Changing a minibinder against a clostridial metal-sensing repressor

The target is a metal-sensing transcriptional repressor from Clostridia.

Target sequence: MENNCCHRKKVRSQDELKKLTNRLSRIEGQIRGIRAMVEGDAYCIDVLMQVSAATSALSAFRRELLSEHIRTCVANDIKQGNTEKTEELVAALDRIIK

Starting binder sequence: HRDRDRARRFRRAGLAARAILLAFEFVLNADNPLDPEMRRIYRRGRRRRRELARRFREARRAGDPEELRRVFEEAFEAFERFLRRVREAEQ

The two are predicted to dock like this:
Amino acid sequence: MENNCCHRKKVRSQDELKKLTNRLSRIEGQIRGIRAMVEGDAYCIDVLMQVSAATSALSAFRRELLSEHIRTCVANDIKQGNTEKTEELVAALDRIIK
Amino acid sequence: HRDRDRARRFRRAGLAARAILLAFEFVLNADNPLDPEMRRIYRRGRRRRRELARRFREARRAGDPEELRRVFEEAFEAFERFLRRVREAEQ
Repeated sequence: MENNCCHRKKVRSQDELKKLTNRLSRIEGQIRGIRAMVEGDAYCIDVLMQVSAATSALSAFRRELLSEHIRTCVANDIKQGNTEKTEELVAALDRIIK
Repeated sequence: HRDRDRARRFRRAGLAARAILLAFEFVLNADNPLDPEMRRIYRRGRRRRRELARRFREARRAGDPEELRRVFEEAFEAFERFLRRVREAEQ
């Protein structure tokens, strides 16, 4: 296993991991529900509403991941007098935000 | 040397503040909520981020590492508060 400080891999507590995987399990169920609706010829608007709900759940998951990453990377860089993780974060965000 | 230390603090504070402000912007732009309460939370977040971004630019122009540090701390608090309010509204 790689070092959590100098590598991309993040070490999480069992509680943090369980929270993240529970969110993903819920999203998986939402996707299966959408598939069943499509297979059953549900009204387009009803399907689109469920797609919107799944999209929102993924956005919430993304917000939690980013918040945790910022706390870890930026705080550790400030504490250690480094800038490398923060520079990497800025570059990644600049690319994504286009 | 004292000038070297000040320059390091200035660069570090500036990068930290920029990272938080970009992350805040990313989250604010990634969603387009329809719920009125959620829309109010995002609107307040956008307003606060713009204010902090303005202070960031001013502090950077002035070469003021203490103000950049304050902007970082306030931006971090504002982002955390925004995320908390979003989570509460989603429940």

None of these binders has been made or tested; all structures and binding outcomes are predictions.

The first variant puts isoleucine in place of Ala16, tyrosine in place of Leu22 and serine in place of Phe76. On the target, Ala16 grazes Val74 and Thr86, Leu22 rests against Val90, Leu93 and Ile97, and Phe76 meets Arg71. If the binder is changed this way, it is predicted to bind less strongly. No reliable pose emerges, and no single change can be blamed. The starting design remains the parent sequence.

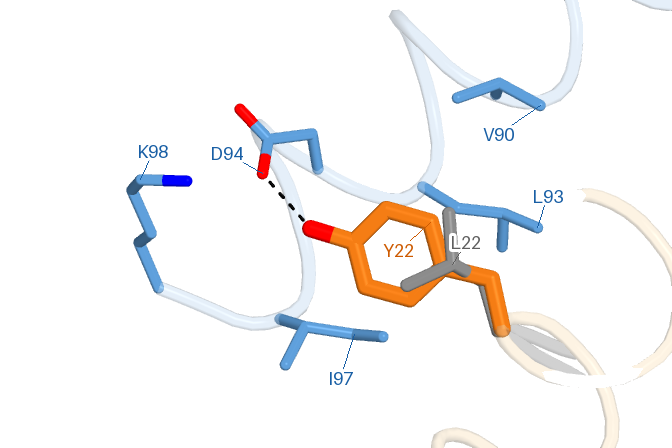
Tyrosine in place of Leu22 near target Val90, Leu93 and Ile97, with the old side chain gray, the new one orange and target residues blue. Each close-up shows one of several predicted models, with close polar atoms joined by dashes; the text follows the consensus of the predictions, so the two can differ.

Consider tryptophan in place of Ala23, glutamate in place of Val86 and tyrosine in place of Arg87. Ala23 fits against target Leu66 and Ile70, Val86 brushes target Arg63, and Arg87 pairs with target Glu64. Predicted binding worsens greatly. The binder finds no dependable placement, perhaps because tryptophan overfills the alanine's space or a salt bridge is gone.

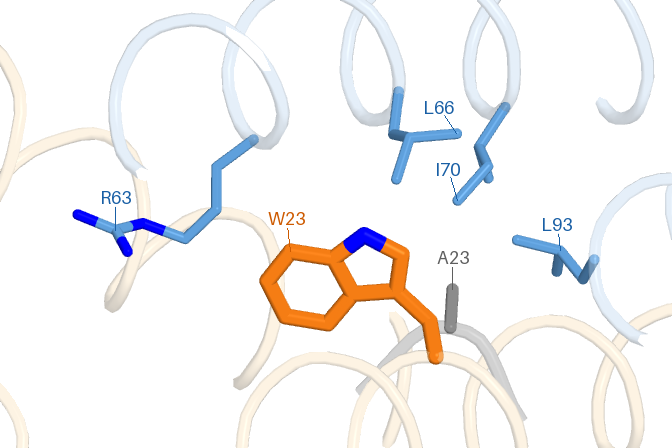
Tryptophan in place of Ala23, near target Leu66 and Ile70.

Next comes lysine in place of Phe26, whose ring lies against target Arg62, Leu66, Leu93, Ile96 and Ile97. Modeling suggests that the binder roughly retains its affinity. Lysine keeps only Ile97, and some neighboring contacts fade, while binder Glu80 gains a hydrogen bond to target Ser67. The contacts do not explain why so much lost packing costs so little. The parent sequence stays.

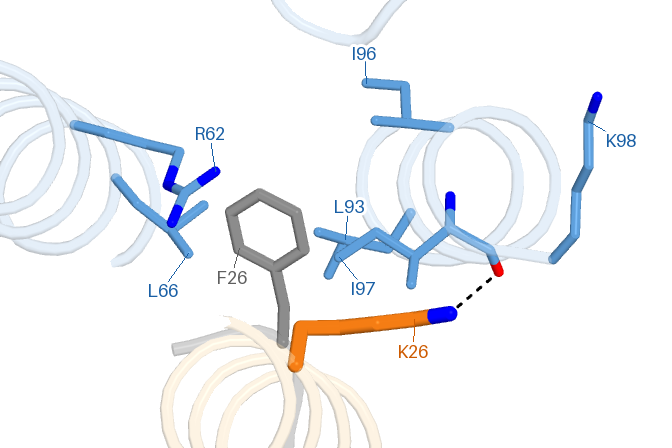
Lysine in place of Phe26, with target Arg62, Leu66, Leu93, Ile96 and Ile97.

If the same ring is instead extended by a hydroxyl, with tyrosine in place of Phe26, the binder is expected to bind more strongly. Tyrosine covers the same target residues, and binder Asp31 loses its hydrogen bond to target Ser59. A polar tip may suit a hydrophobic patch bordered by arginine, though no new contact accounts for the gain. This variant becomes the parent sequence.

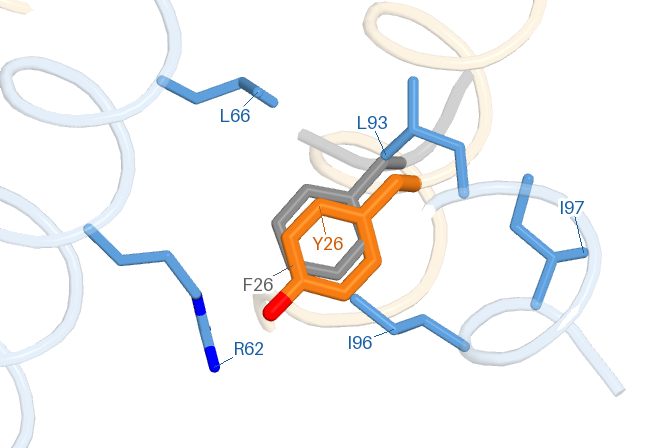
Tyrosine in place of Phe26, with target Arg62, Leu66, Leu93, Ile96 and Ile97.

Consider serine in place of Ala30, whose backbone hydrogen-bonds to target Arg62. This tends to leave predicted binding alone. The bond persists, as is reasonable for a contact made by the main chain, and the parent sequence keeps alanine.

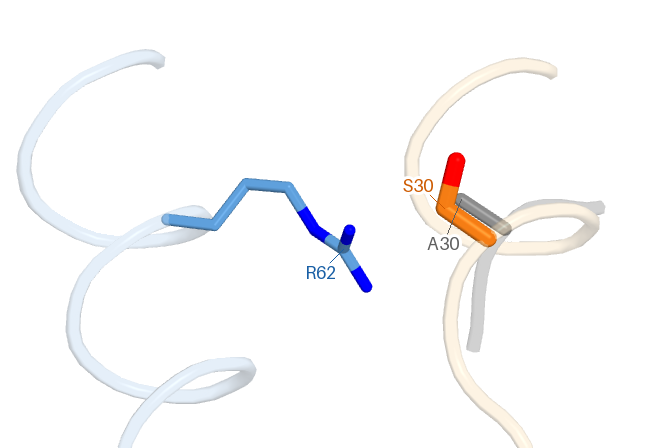
Serine in place of Ala30, beside target Arg62.

The next variant has valine in place of Tyr26, which spans the patch from target Arg62 to Ile97. Modeling suggests a loss of affinity. Valine touches target Leu66, Ile96 and Ile97 but misses Arg62 and Leu93. Binder Ala30 loses its backbone bond, although Asp31 regains target Ser59. A short, branched side chain probably cannot match tyrosine's reach.

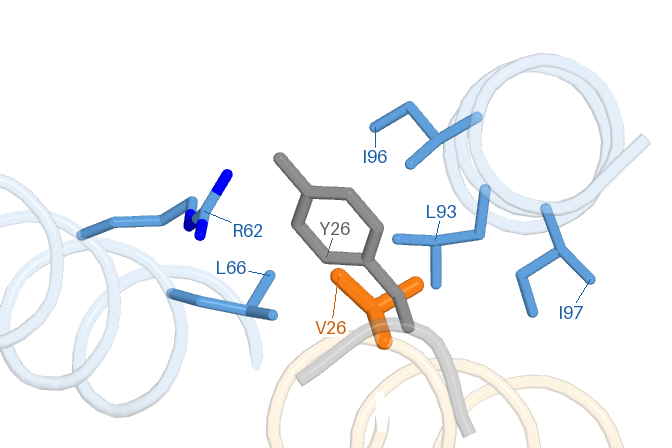
Valine in place of Tyr26, with target Arg62, Leu66, Leu93, Ile96 and Ile97.

On the binder's third helix, take alanine in place of Phe79, leucine in place of Glu80 and methionine in place of Leu83. The old residues respectively contact target Ile70, form a salt bridge with target Arg71 and lean on target Arg63. So changed, the binder is predicted to bind far less strongly. Leu80 meets Arg71 and Met83 reaches the target's Arg63 and Ser67, but Ala79 makes no lasting contact. Binder Asp31 also loses its salt bridges to target Arg62 and Arg63. These losses plausibly outweigh the scattered new contacts.

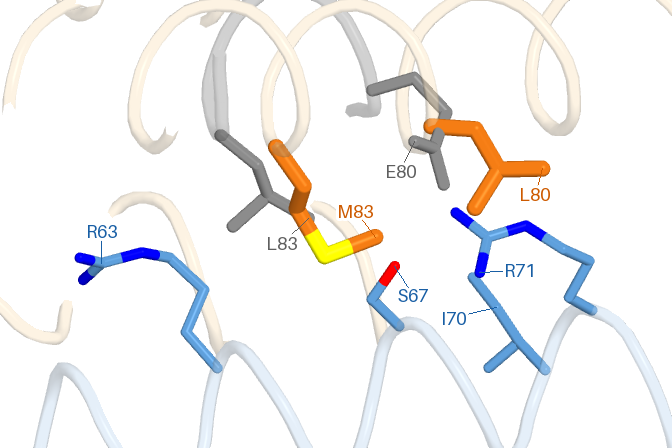
Methionine in place of Leu83 and leucine in place of Glu80, with target Arg63, Ser67, Ile70 and Arg71.

Consider lysine in place of Asn29, tyrosine in place of Phe72 and phenylalanine in place of Glu80. Asn29 has no stable partner, Phe72 touches target Val74, and Glu80 pairs with target Arg71. Together the changes improve predicted binding. On the target, Lys29 skims Ile97, Tyr72 covers Val74 and Ile78, and Phe80 lies across Ser67, Ile70 and Arg71. Binder Arg87 also no longer sits close to the like-charged Arg71. Broader packing may more than repay the lost salt bridge, though the credit cannot be divided. All three changes enter the parent sequence.

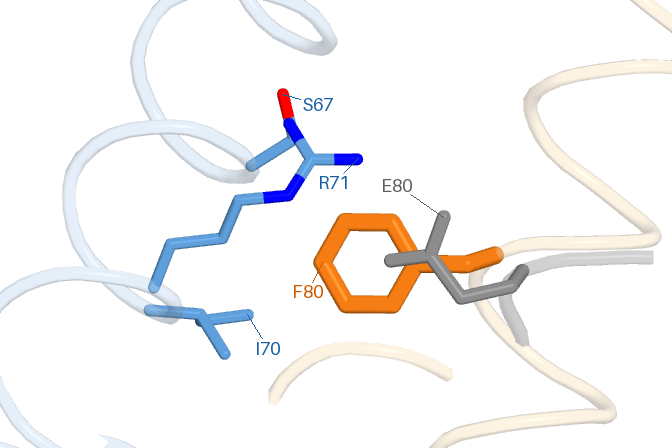
Phenylalanine in place of Glu80, with target Ser67, Ile70 and Arg71.

Now come glycine in place of Ala19, phenylalanine in place of Glu25 and methionine in place of Asp31. Ala19 lightly touches a patch including target Leu89 and Leu93, Glu25 rests on target Ile97, and Asp31 pairs with target Arg62 and Arg63. Modeling suggests a large loss of affinity. The binder adopts a different pose, with the Gly19 backbone bonded to target His69, Met31 on target Ile97 and Phe25 without a steady partner. Removing the charge anchor and loosening a helix with glycine could each contribute.

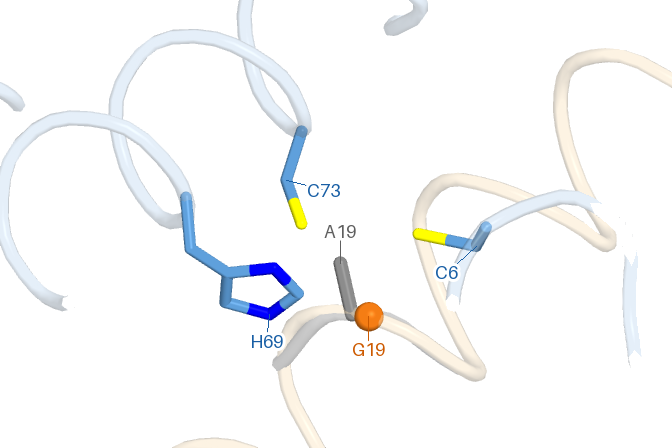
Glycine in place of Ala19, with the old binder laid onto the new pose, near target Cys6, His69 and Cys73.

Another variant has isoleucine in place of Tyr26 and glutamate in place of Ala30, both of which contact target Arg62, with the tyrosine also covering the hydrophobic patch. With these changes, the binder is expected to bind less strongly. Ile26 keeps target Leu93, Ile96 and Ile97 but loses Arg62 and Leu66. Glu30 forms salt bridges with target Arg62 and Arg63 while binder Asp31 loses them, so the new acid seems merely to displace the old one.

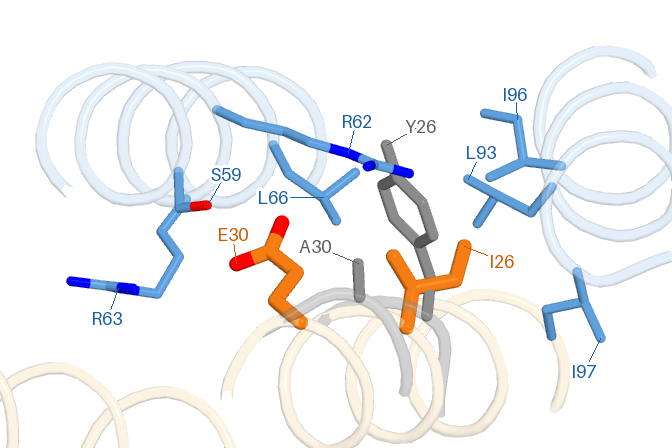
Isoleucine in place of Tyr26 and glutamate in place of Ala30, with target Arg62, Arg63, Leu66, Leu93 and Ile97.

Consider isoleucine in place of Ala23, tyrosine in place of Arg87 and proline in place of Glu90. Ala23 sits against target Leu66 and Ile70, while Arg87 and Glu90 pair with target Glu64 and Arg63, respectively. Predicted binding falls sharply. No trustworthy pose is found; crowding at position 23, lost salt bridges and a helix-breaking proline are all possible causes.

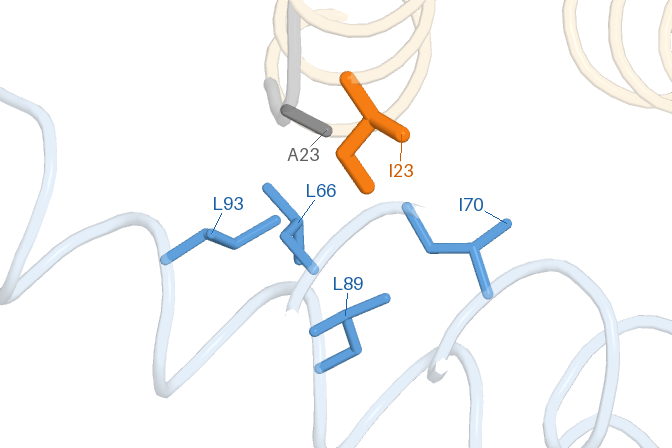
Isoleucine in place of Ala23, near target Leu66, Ile70, Leu89 and Leu93.

Next is phenylalanine in place of Val86, which leans on target Arg63. Modeling suggests that the binder loses much of its affinity. The ring still meets Arg63, but binder Asp31 trades its salt bridges with target Arg62 and Arg63 for a hydrogen bond to target Ser56, and the backbone bond of binder Ala30 moves to target Ser59. The added bulk probably disturbs this charged cluster.

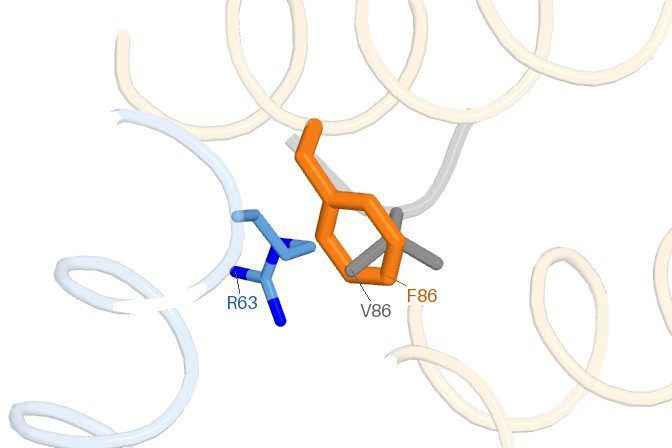
Phenylalanine in place of Val86, beside target Arg63.

Take serine in place of Arg11 and tyrosine in place of Phe79. Arg11 hydrogen-bonds to target Thr83 and pairs with target Glu87, while Phe79 lightly touches target Leu66 and Ile70. If so changed, the binder is predicted to bind less strongly. Tyr79 settles against Ile70, but Ser11 has no lasting contact. Losing arginine's reach and charge is the likelier cause, though neither change is tried alone.

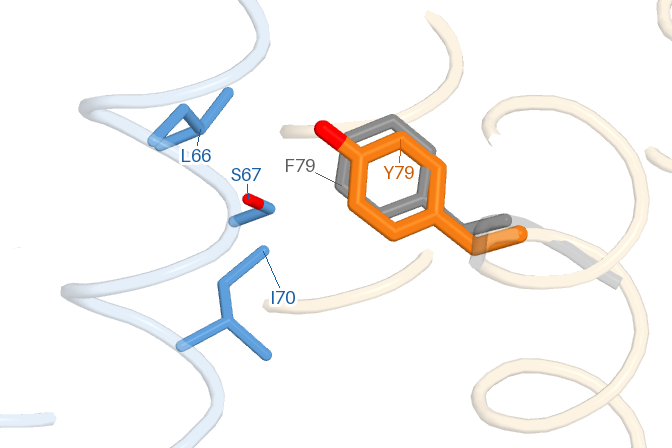
Tyrosine in place of Phe79, with target Leu66, Ser67 and Ile70.

Consider aspartate in place of Glu90, a salt-bridge partner of target Arg63. Predicted binding stays about level. The shorter acid keeps the bridge, suggesting that the flexible arginine accepts either length. The parent sequence retains glutamate.

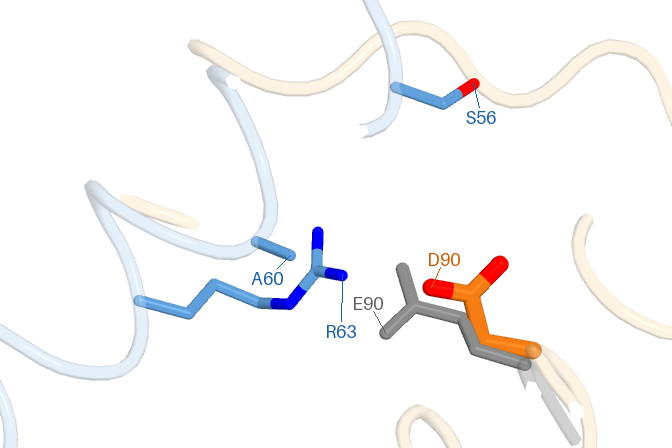
Aspartate in place of Glu90, with target Ser56, Ala60 and Arg63.

The following variant has isoleucine in place of Leu22, which covers target Val90, Leu93 and Ile97, and tryptophan in place of Phe80, which covers target Ser67, Ile70 and Arg71. Modeling suggests a steep drop in affinity. Ile22 loses Val90 and Trp80 loses Ile70. Both remain hydrophobic, so shape probably matters at one or both sites.

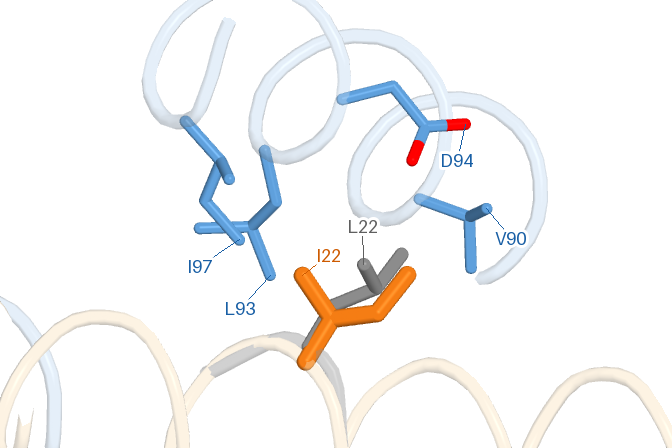
Isoleucine in place of Leu22, with target Val90, Leu93, Asp94 and Ile97.

Now take proline in place of Arg2, which has no steady target partner, and lysine in place of Arg18, which lies on target Val90 and pairs with target Asp94. With these changes, the binder is expected to bind more strongly. Lys18 keeps Val90 but loses the salt bridge, and Pro2 makes no lasting contact, so the contacts leave the gain unexplained. Proline is often comfortable at the start of a helix and might help there. Both changes join the parent sequence.

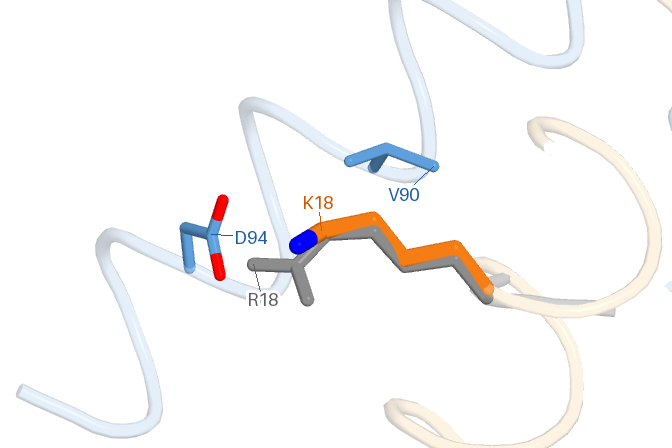
Lysine in place of Arg18, with target Val90 and Asp94.

Consider tyrosine in place of Leu15, arginine in place of Ile20 and aspartate in place of Phe76. On the target, Leu15 rests against Thr83 and Glu87, Ile20 brushes Ile70 and Val74, and Phe76 grazes Ile70 and Arg71. Predicted binding worsens greatly. Tyr15 shifts from target Thr83 to Thr86, Arg20 lies on target Ile70, Asp76 has no steady partner, and binder Tyr72 loses target Val74. Charges beside this hydrophobic stretch may be costly.

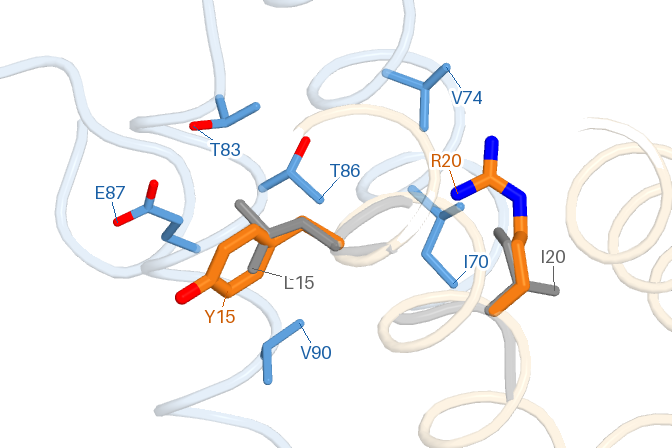
Tyrosine in place of Leu15 and arginine in place of Ile20, with target Ile70, Val74, Thr83, Thr86 and Glu87.

The best design overall carries Pro2, Lys18, Tyr26, Lys29, Tyr72 and Phe80. It has a confidently modeled interface and is predicted to bind far better than the start.

Final binder sequence: HPDRDRARRFRRAGLAAKAILLAFEYVLKADNPLDPEMRRIYRRGRRRRRELARRFREARRAGDPEELRRVYEEAFEAFFRFLRRVREAEQ

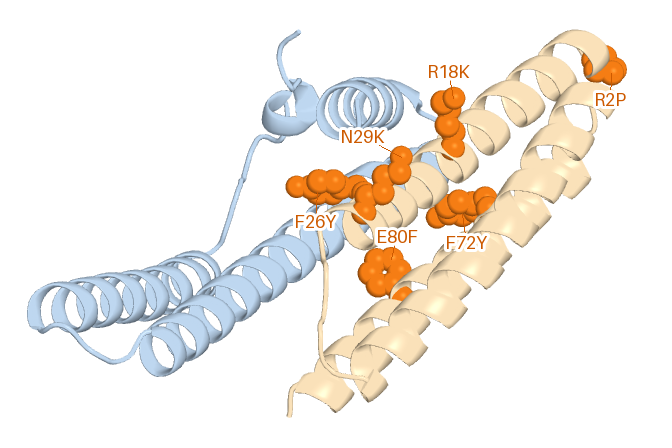
The whole final complex, with the target pale blue, the binder pale orange and side chains that differ from the start as orange spheres.

The predictions favor well-fitted hydrophobic packing bordered by matched charges. Binder Leu22 and Tyr26 cover the target's patch of Leu66, Val90, Leu93, Ile96 and Ile97. Tyrosine is the best residue tried at position 26, though lysine's parity with phenylalanine shows that a ring is not essential. Aromatic residues at binder positions 72, 79 and 80 cover the target's stretch from Ser67 to Ile78, and a small Ala23 fits against target Leu66 and Ile70. The evidence for these positions, and for Leu22, comes from combined changes.

Around that core, the predictions favor binder Asp31 facing target Arg62 and Arg63, either acid at binder position 90 facing Arg63, and binder Arg11 and Arg87 facing target Glu87 and Glu64, respectively. Every variant that loses the Asp31 bridges fares worse, whereas those made by binder Arg18 and Glu80 appear expendable. The predictions argue against a bulky ring at binder position 86 or short, branched residues at 26 and, more tentatively, against enlarging Ala23 or placing charges at 20 and 76.